# Designing a minibinder against a Morganellaceae alkaline proteinase inhibitor

Target, the alkaline proteinase inhibitor: MASSLRLPPAGELKGLWQLSDGNKQCRIELTDTRLAEGTVWAAKGDACVTELIGQSVAGWYPSPDGITLTDSDGNSVAFFSHGSEQWIAYFVDGRELTLTLNG

Starting binder: NSGSLSEEDIKTIARWILDQIKFKREAKRELKKKLRRALRQRRRKFYRRLKEYLKDEEVYKRLMEEAEKIGEKDKELLKDFKDLVKEVKQ

A model of the two together, with the target as the first chain:
Amino acid sequence: MASSLRLPPAGELKGLWQLSDGNKQCRIELTDTRLAEGTVWAAKGDACVTELIGQSVAGWYPSPDGITLTDSDGNSVAFFSHGSEQWIAYFVDGRELTLTLNG
Amino acid sequence: NSGSLSEEDIKTIARWILDQIKFKREAKRELKKKLRRALRQRRRKFYRRLKEYLKDEEVYKRLMEEAEKIGEKDKELLKDFKDLVKEVKQ
């Protein structure tokens, strides 16, 4: 199964997503509104998202085979790799989070 | 040619490469066995995808040019970026 080299436009991945650690679920909105000039789009999440991620999330960008969440400066805070059924991020402290589109 | 990759796509791919390098720097030796396997899979997928991009010489050139702009403030990061891209291109 060959992957497309072109990155998906933000509009294909925008929407309301569910972020989970298996016990707690948070909602995060991936928008197609620019966070700032450049390659990062605005993401909206509340304190629930901040608690699960461990820091504030303000942006995102579509990455090859994944979704990257960022802080307000565009620095990566999590990379969710797209597998066959779900998007999974691993953290250096051992946490495992999933991201699921709630259309 | 580079096909349909836009300038925005090239900048995004460069950011993705930088973020993967930064993550590797943060990963420590004391990781659990499960996490090591997952990170190996993540690294393998990253390398495979990057190699697909680098089959196009123009994409390689544009990524190296973008790296210079991004790496002006961090000489060691720029070196790691260039080394990685050259290694994967082989």

All structures and outcomes here are computational predictions, judged at the binding interface rather than measured.

## The first helix and its flanking loops

Binder S4 grazes target R6, and binder K11 rests against target T39. Would S4->W with K11->Q be a step backward from the starting design, our initial template? Yes, predicted binding worsens. The mutant has no reliable pose, so contacts cannot tell us which mutation is responsible.

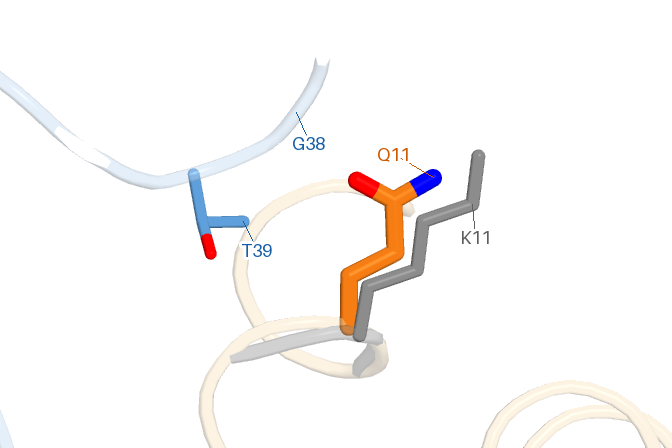
K11->Q near target G38 and T39, with the old side chain gray, the new one orange and target residues blue. Each close-up shows one of several predicted models, with close polar atoms joined by dashes; the text counts only contacts that most of the models share.

Binder R15 hydrogen-bonds to target T39 and the G74 backbone and lies against Y61, while binder L31 touches target V92. Does R15->K with L31->H compromise binding? It doesn't; it is predicted to strengthen it, and this mutant becomes the template. K15 keeps the target's Y61 and G74 but trades T39 for V40, and H31 makes no lasting contact. Lysine may fit this site better, though either mutation could be responsible.

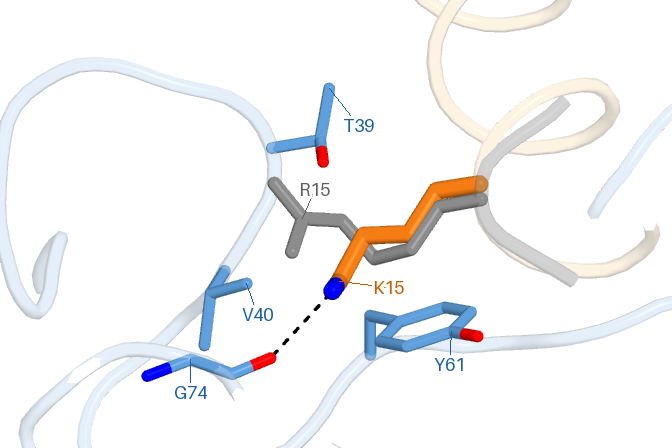
R15->K with target T39, V40, Y61 and G74.

Binder D19 hydrogen-bonds to target Y61 and touches S76, while binder S4, A27 and K45 skim target R6, V92 and S81, respectively. Does binding get worse or better with S4->P, D19->H, A27->K and K45->E together? Much worse, most likely. No dependable pose emerges, leaving the cause unresolved.

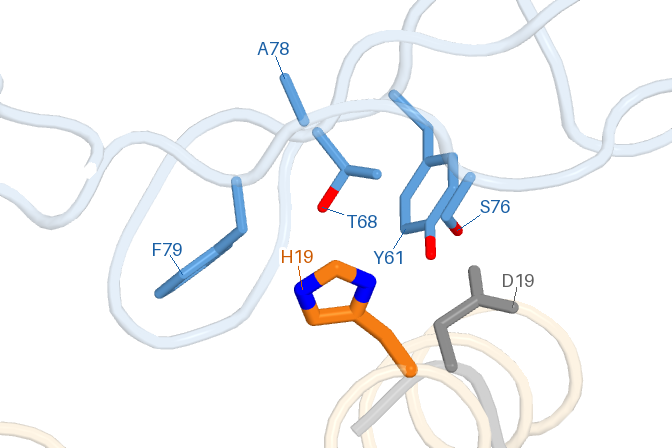
D19->H with target Y61, S76 and F79.

Binder F23 leans on target V92, which binder E26 only brushes. Would F23->K with E26->L set the binder back? Yes, predicted binding worsens sharply. The model cannot place this mutant with confidence. Putting a charge where a ring covered a hydrophobic valine is a plausible cause, though it is not tested alone.

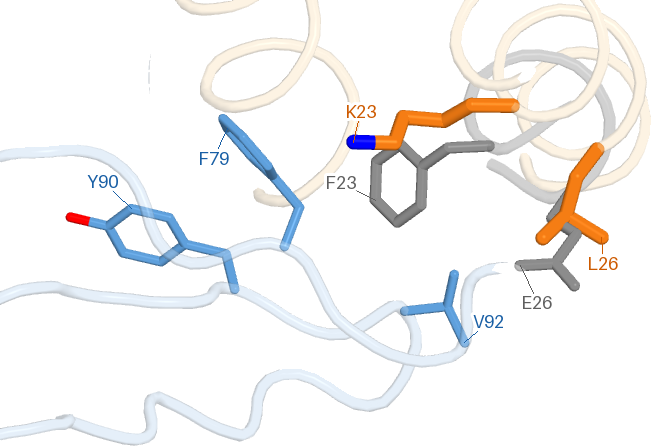
F23->K and E26->L with target F79, Y90 and V92.

Binder K15 lies along target V40 and Y61 and bonds to the G74 backbone, while binder K32 grazes target D93. Tell me if K15->P with K32->E compromises binding. Yes, in the prediction it does. Neither new residue holds a contact, and binder D19 loses its hydrogen bond to target Y61. Proline lacks lysine's reach and may also distort the helix.

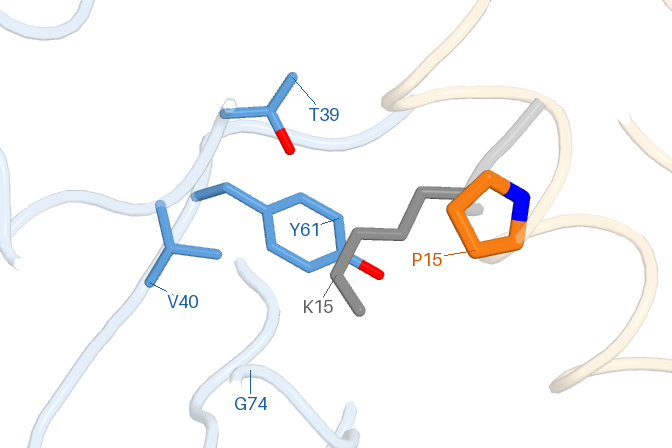
K15->P with target V40, Y61 and G74.

## The second helix and the scaffold

Binder R42 rests on target F79, and binder A27 skims target V92. Can you tell whether binding gets worse or better with A27->E and R42->K? Worse, most likely. K42 still meets target F79 and E27 still skims V92, so the contacts do not explain the decline.

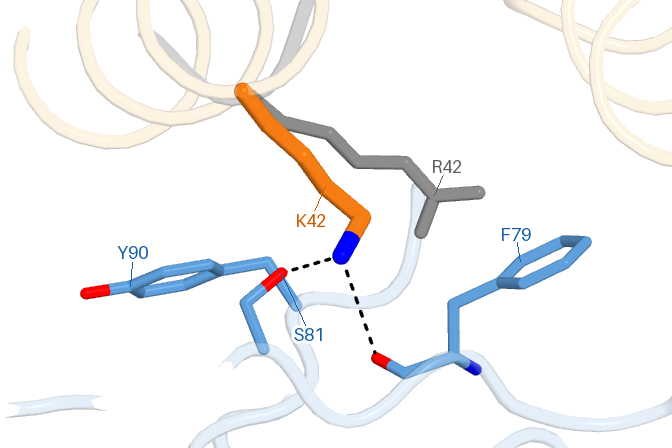
R42->K with target F79, S81 and Y90.

Binder A67, in the third helix, has no regular contact with the target. Would A67->V be a step backward? No, a predicted step forward, and it joins the template. V67 stays off the target too, but binder W16 gains contact with target Y61, and binder Q20 with target F79. The larger side chain may act indirectly, adjusting how the helices sit together.

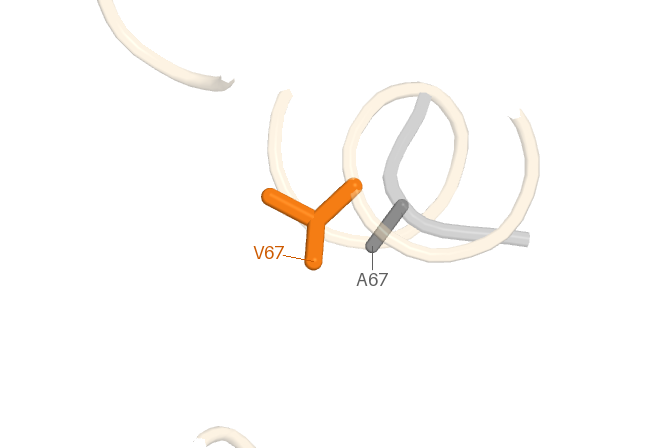
A67->V, with no target residue close enough to be drawn.

Binder R42 still lies against target F79. Does R42->Q alone compromise binding? It doesn't; predicted binding strengthens greatly, giving a new template. Q42 nestles against target S81 and Y90 and hydrogen-bonds to the I88 backbone, while binder K45 gains a bond to the target's H82 backbone. A shorter, neutral amide probably suits these partly aromatic strands better than a long, charged side chain.

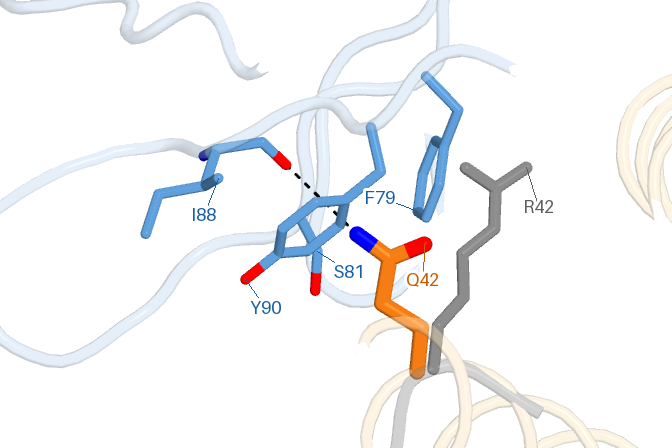
R42->Q with target F79, S81, I88 and Y90.

## The central aromatic patch

Binder W16 spans target Y61, S63, P64 and F79. Binder E26 grazes target V92, binder K32 grazes target V92 and D93, and binder S2 has no steady partner. Does binding get worse or better with S2->Y, W16->M, E26->L and K32->W? Far worse, most likely. M16 retains only the target's Y61 and S63, and the other new residues make little or no contact. Losing tryptophan's broad ring is the likeliest cause, although the mutations cannot be separated.

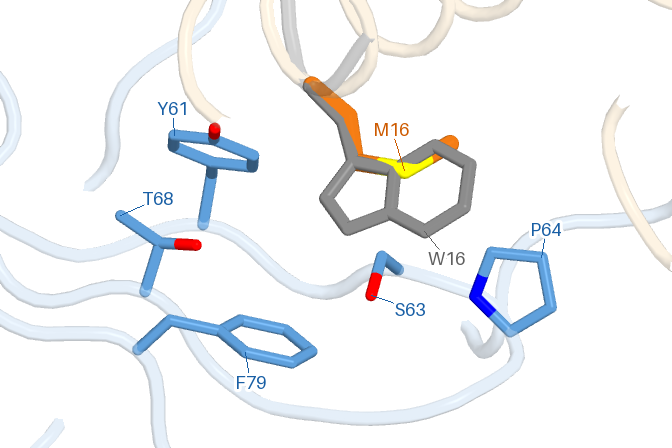
W16->M with target Y61, S63, P64 and F79.

Binder D19 hydrogen-bonds to target Y61 and sits against S76. Would D19->R be a step backward? No, more like standing still in the prediction, and the template keeps D19. R19 bonds to target S76 and reaches F79, while binder W16 loses target Y61 and binder K15 shifts its bond from target G74 to T39. The gains and losses seem to cancel.

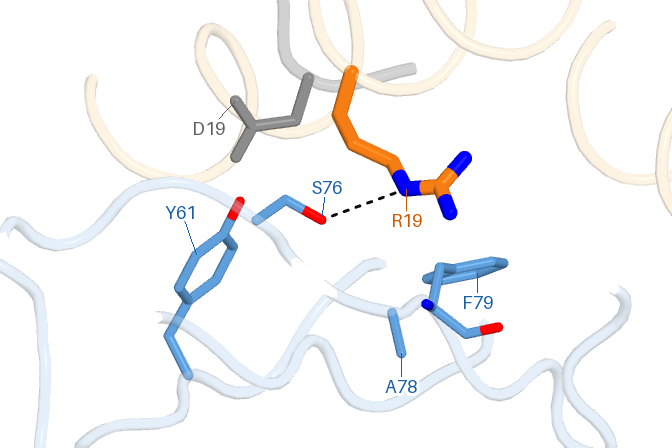
D19->R with target Y61, S76 and F79.

## The edges of the interface

Binder E30 touches target V92, and binder E52 brushes target L5. Tell me if E30->D with E52->N compromises binding. Yes, predicted binding suffers badly. D30 hardly reaches target V92, and N52 only skims target M1 and L5. Binder F23 slides from target V92 toward S76, V77 and A78, and binder W16 loses target F79. These small substitutions appear to shift the first helix off its hydrophobic supports.

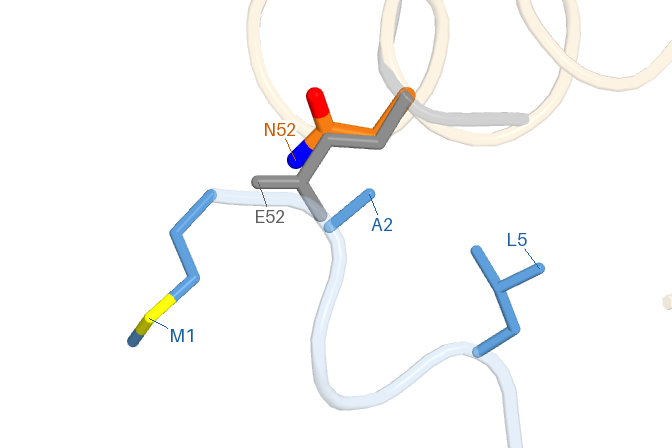
E52->N with target M1, A2 and L5.

Binder L5 lies against the target's L5 and R6, and binder A38 against target Y90. Is binding worse or better with L5->K and A38->G? Much worse, most likely. K5 bonds to the target's L7 backbone instead, G38 scarcely meets target Y90, and binder Q42 loses target S81 and Y90. A backbone hydrogen bond may be poor compensation for leucine's hydrophobic packing.

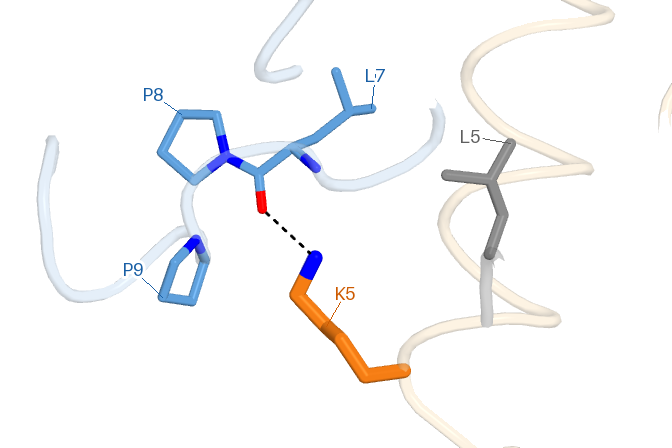
L5->K with target L7, P8 and P9, the old binder overlaid on the new pose.

Binder A38 sits on target Y90, binder E26 grazes target V92, and binder D56 and K69 have no lasting target contacts. Would E26->K, A38->G, D56->Y and K69->R together be a step backward? No, a predicted step forward, and all four enter the template. Y56 settles on target L5, while K26 and R69 stay clear and G38 only brushes target Y90. Binder S4 now bonds to target R6, and binder Q42 to the target's F79 backbone. Tyrosine covering a leucine could explain the gain, though no mutation is isolated. G38 is evidently tolerable here, which points suspicion toward L5->K in the previous mutant.

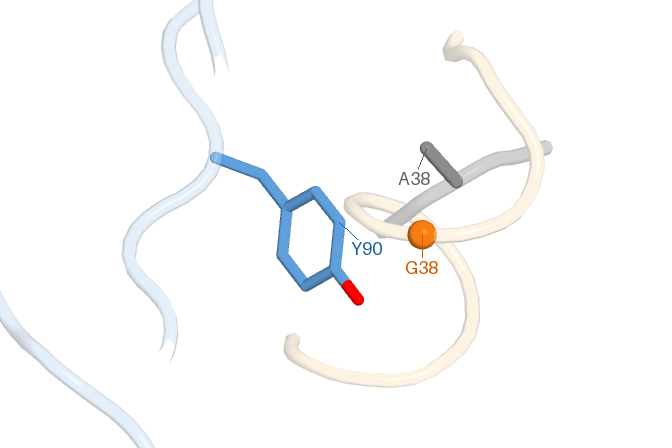
A38->G with target Y90.

## Polar contacts along the strands

Binder K45 hydrogen-bonds to target S81 and the H82 backbone. Does K45->R compromise binding? No, predicted binding is intact but no better, so K45 stays. R45 keeps only the bond to target S81, suggesting that either long hydrogen-bond donor will serve.

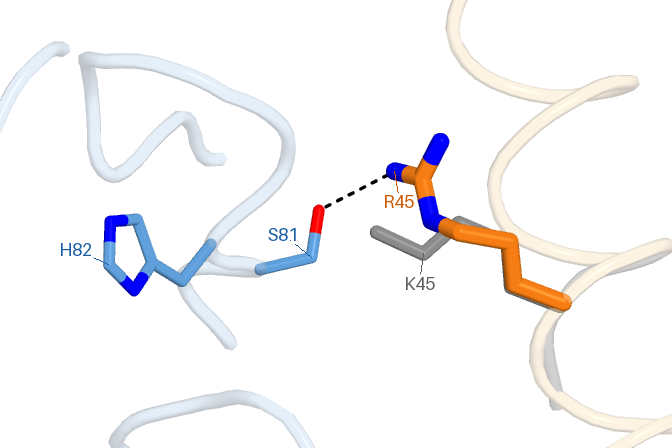
K45->R with target S81 and H82.

Binder K15 contacts target V40, Y61 and G74, and binder Q42 holds target F79. Binder G38 skims target Y90, and binder E72 has no steady partner. Does binding get worse or better with K15->L, G38->A, Q42->R and E72->A? Far worse, most likely. L15 keeps only target Y61, and R42 touches target F79 without the backbone bond. A38 regains target Y90, and A72 stays away. Undoing the helpful glutamine probably contributes, as may losing lysine's polar tip.

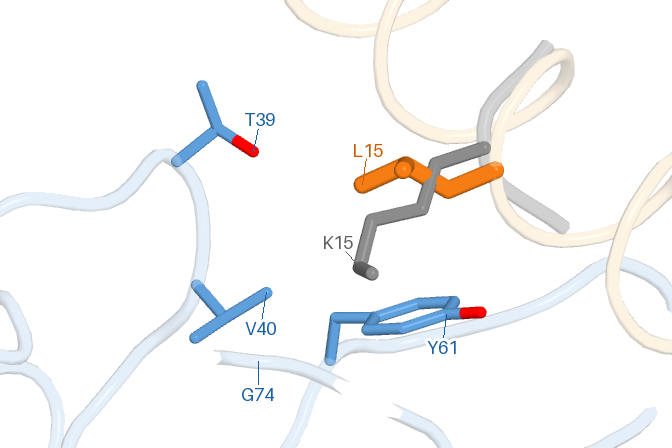
K15->L with target V40, Y61 and G74.

Binder S4 bonds to target R6, binder F23 covers target V92, and binder K15 and G38 keep the contacts just described. Would S4->D, K15->I, F23->Y and G38->N be a step backward? Yes, predicted binding worsens. D4 forms a salt bridge with target R6, Y23 bonds to the target's Y90 backbone, and N38 bonds to target E96. But I15 loses target V40 and G74, perhaps outweighing those gains, since it cannot hydrogen-bond through its side chain.

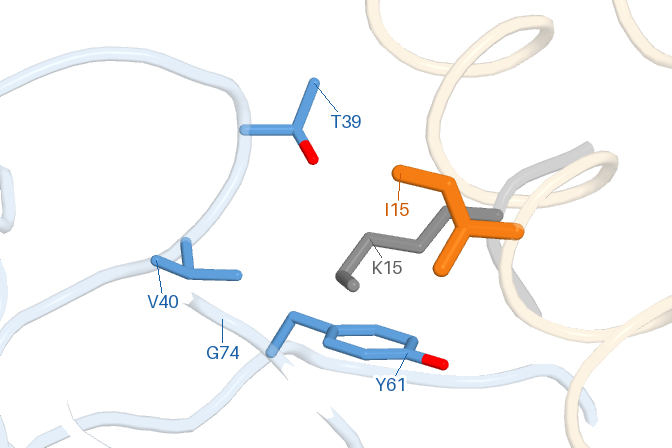
K15->I with target V40, Y61 and G74.

## What the target wants

The best design carries R15->K, E26->K, L31->H, A38->G, R42->Q, D56->Y, A67->V and K69->R, and is predicted to bind far better than the start.

Final binder: NSGSLSEEDIKTIAKWILDQIKFKRKAKREHKKKLRRGLRQQRRKFYRRLKEYLKYEEVYKRLMEEVERIGEKDKELLKDFKDLVKEVKQ

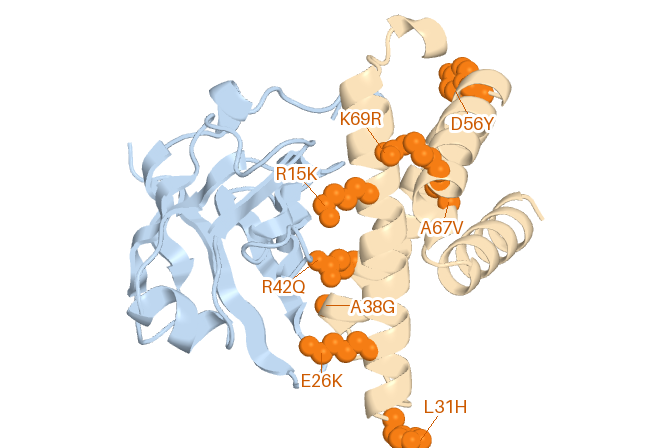
The final complex, with the target pale blue, the binder pale orange and side chains that differ from the start as orange spheres.

The predictions favor a broad aromatic residue at binder position 16, spanning target Y61, P64 and F79, and a ring at binder position 23 over target V92. Near the target's N-terminus, they favor hydrophobic cover of L5 and L7 by binder L5, I13, Y53 and Y56.

Among polar residues, the clearest preference is for a neutral glutamine at binder position 42, within reach of the target's strand backbone. Binder position 15 does best with lysine, while 19 accepts aspartate or arginine and 45 accepts lysine or arginine. Binder E8 and R49 form salt bridges with target R34 and D65, though neither is varied. Away from the target, valine at binder position 67 also helps.

The predictions argue against a positive charge at binder position 42. Less certainly, since these mutations come in groups, they disfavor proline or aliphatic residues at 15, shrinking W16, lysine at 5 or 23, and the pairing of E30->D with E52->N.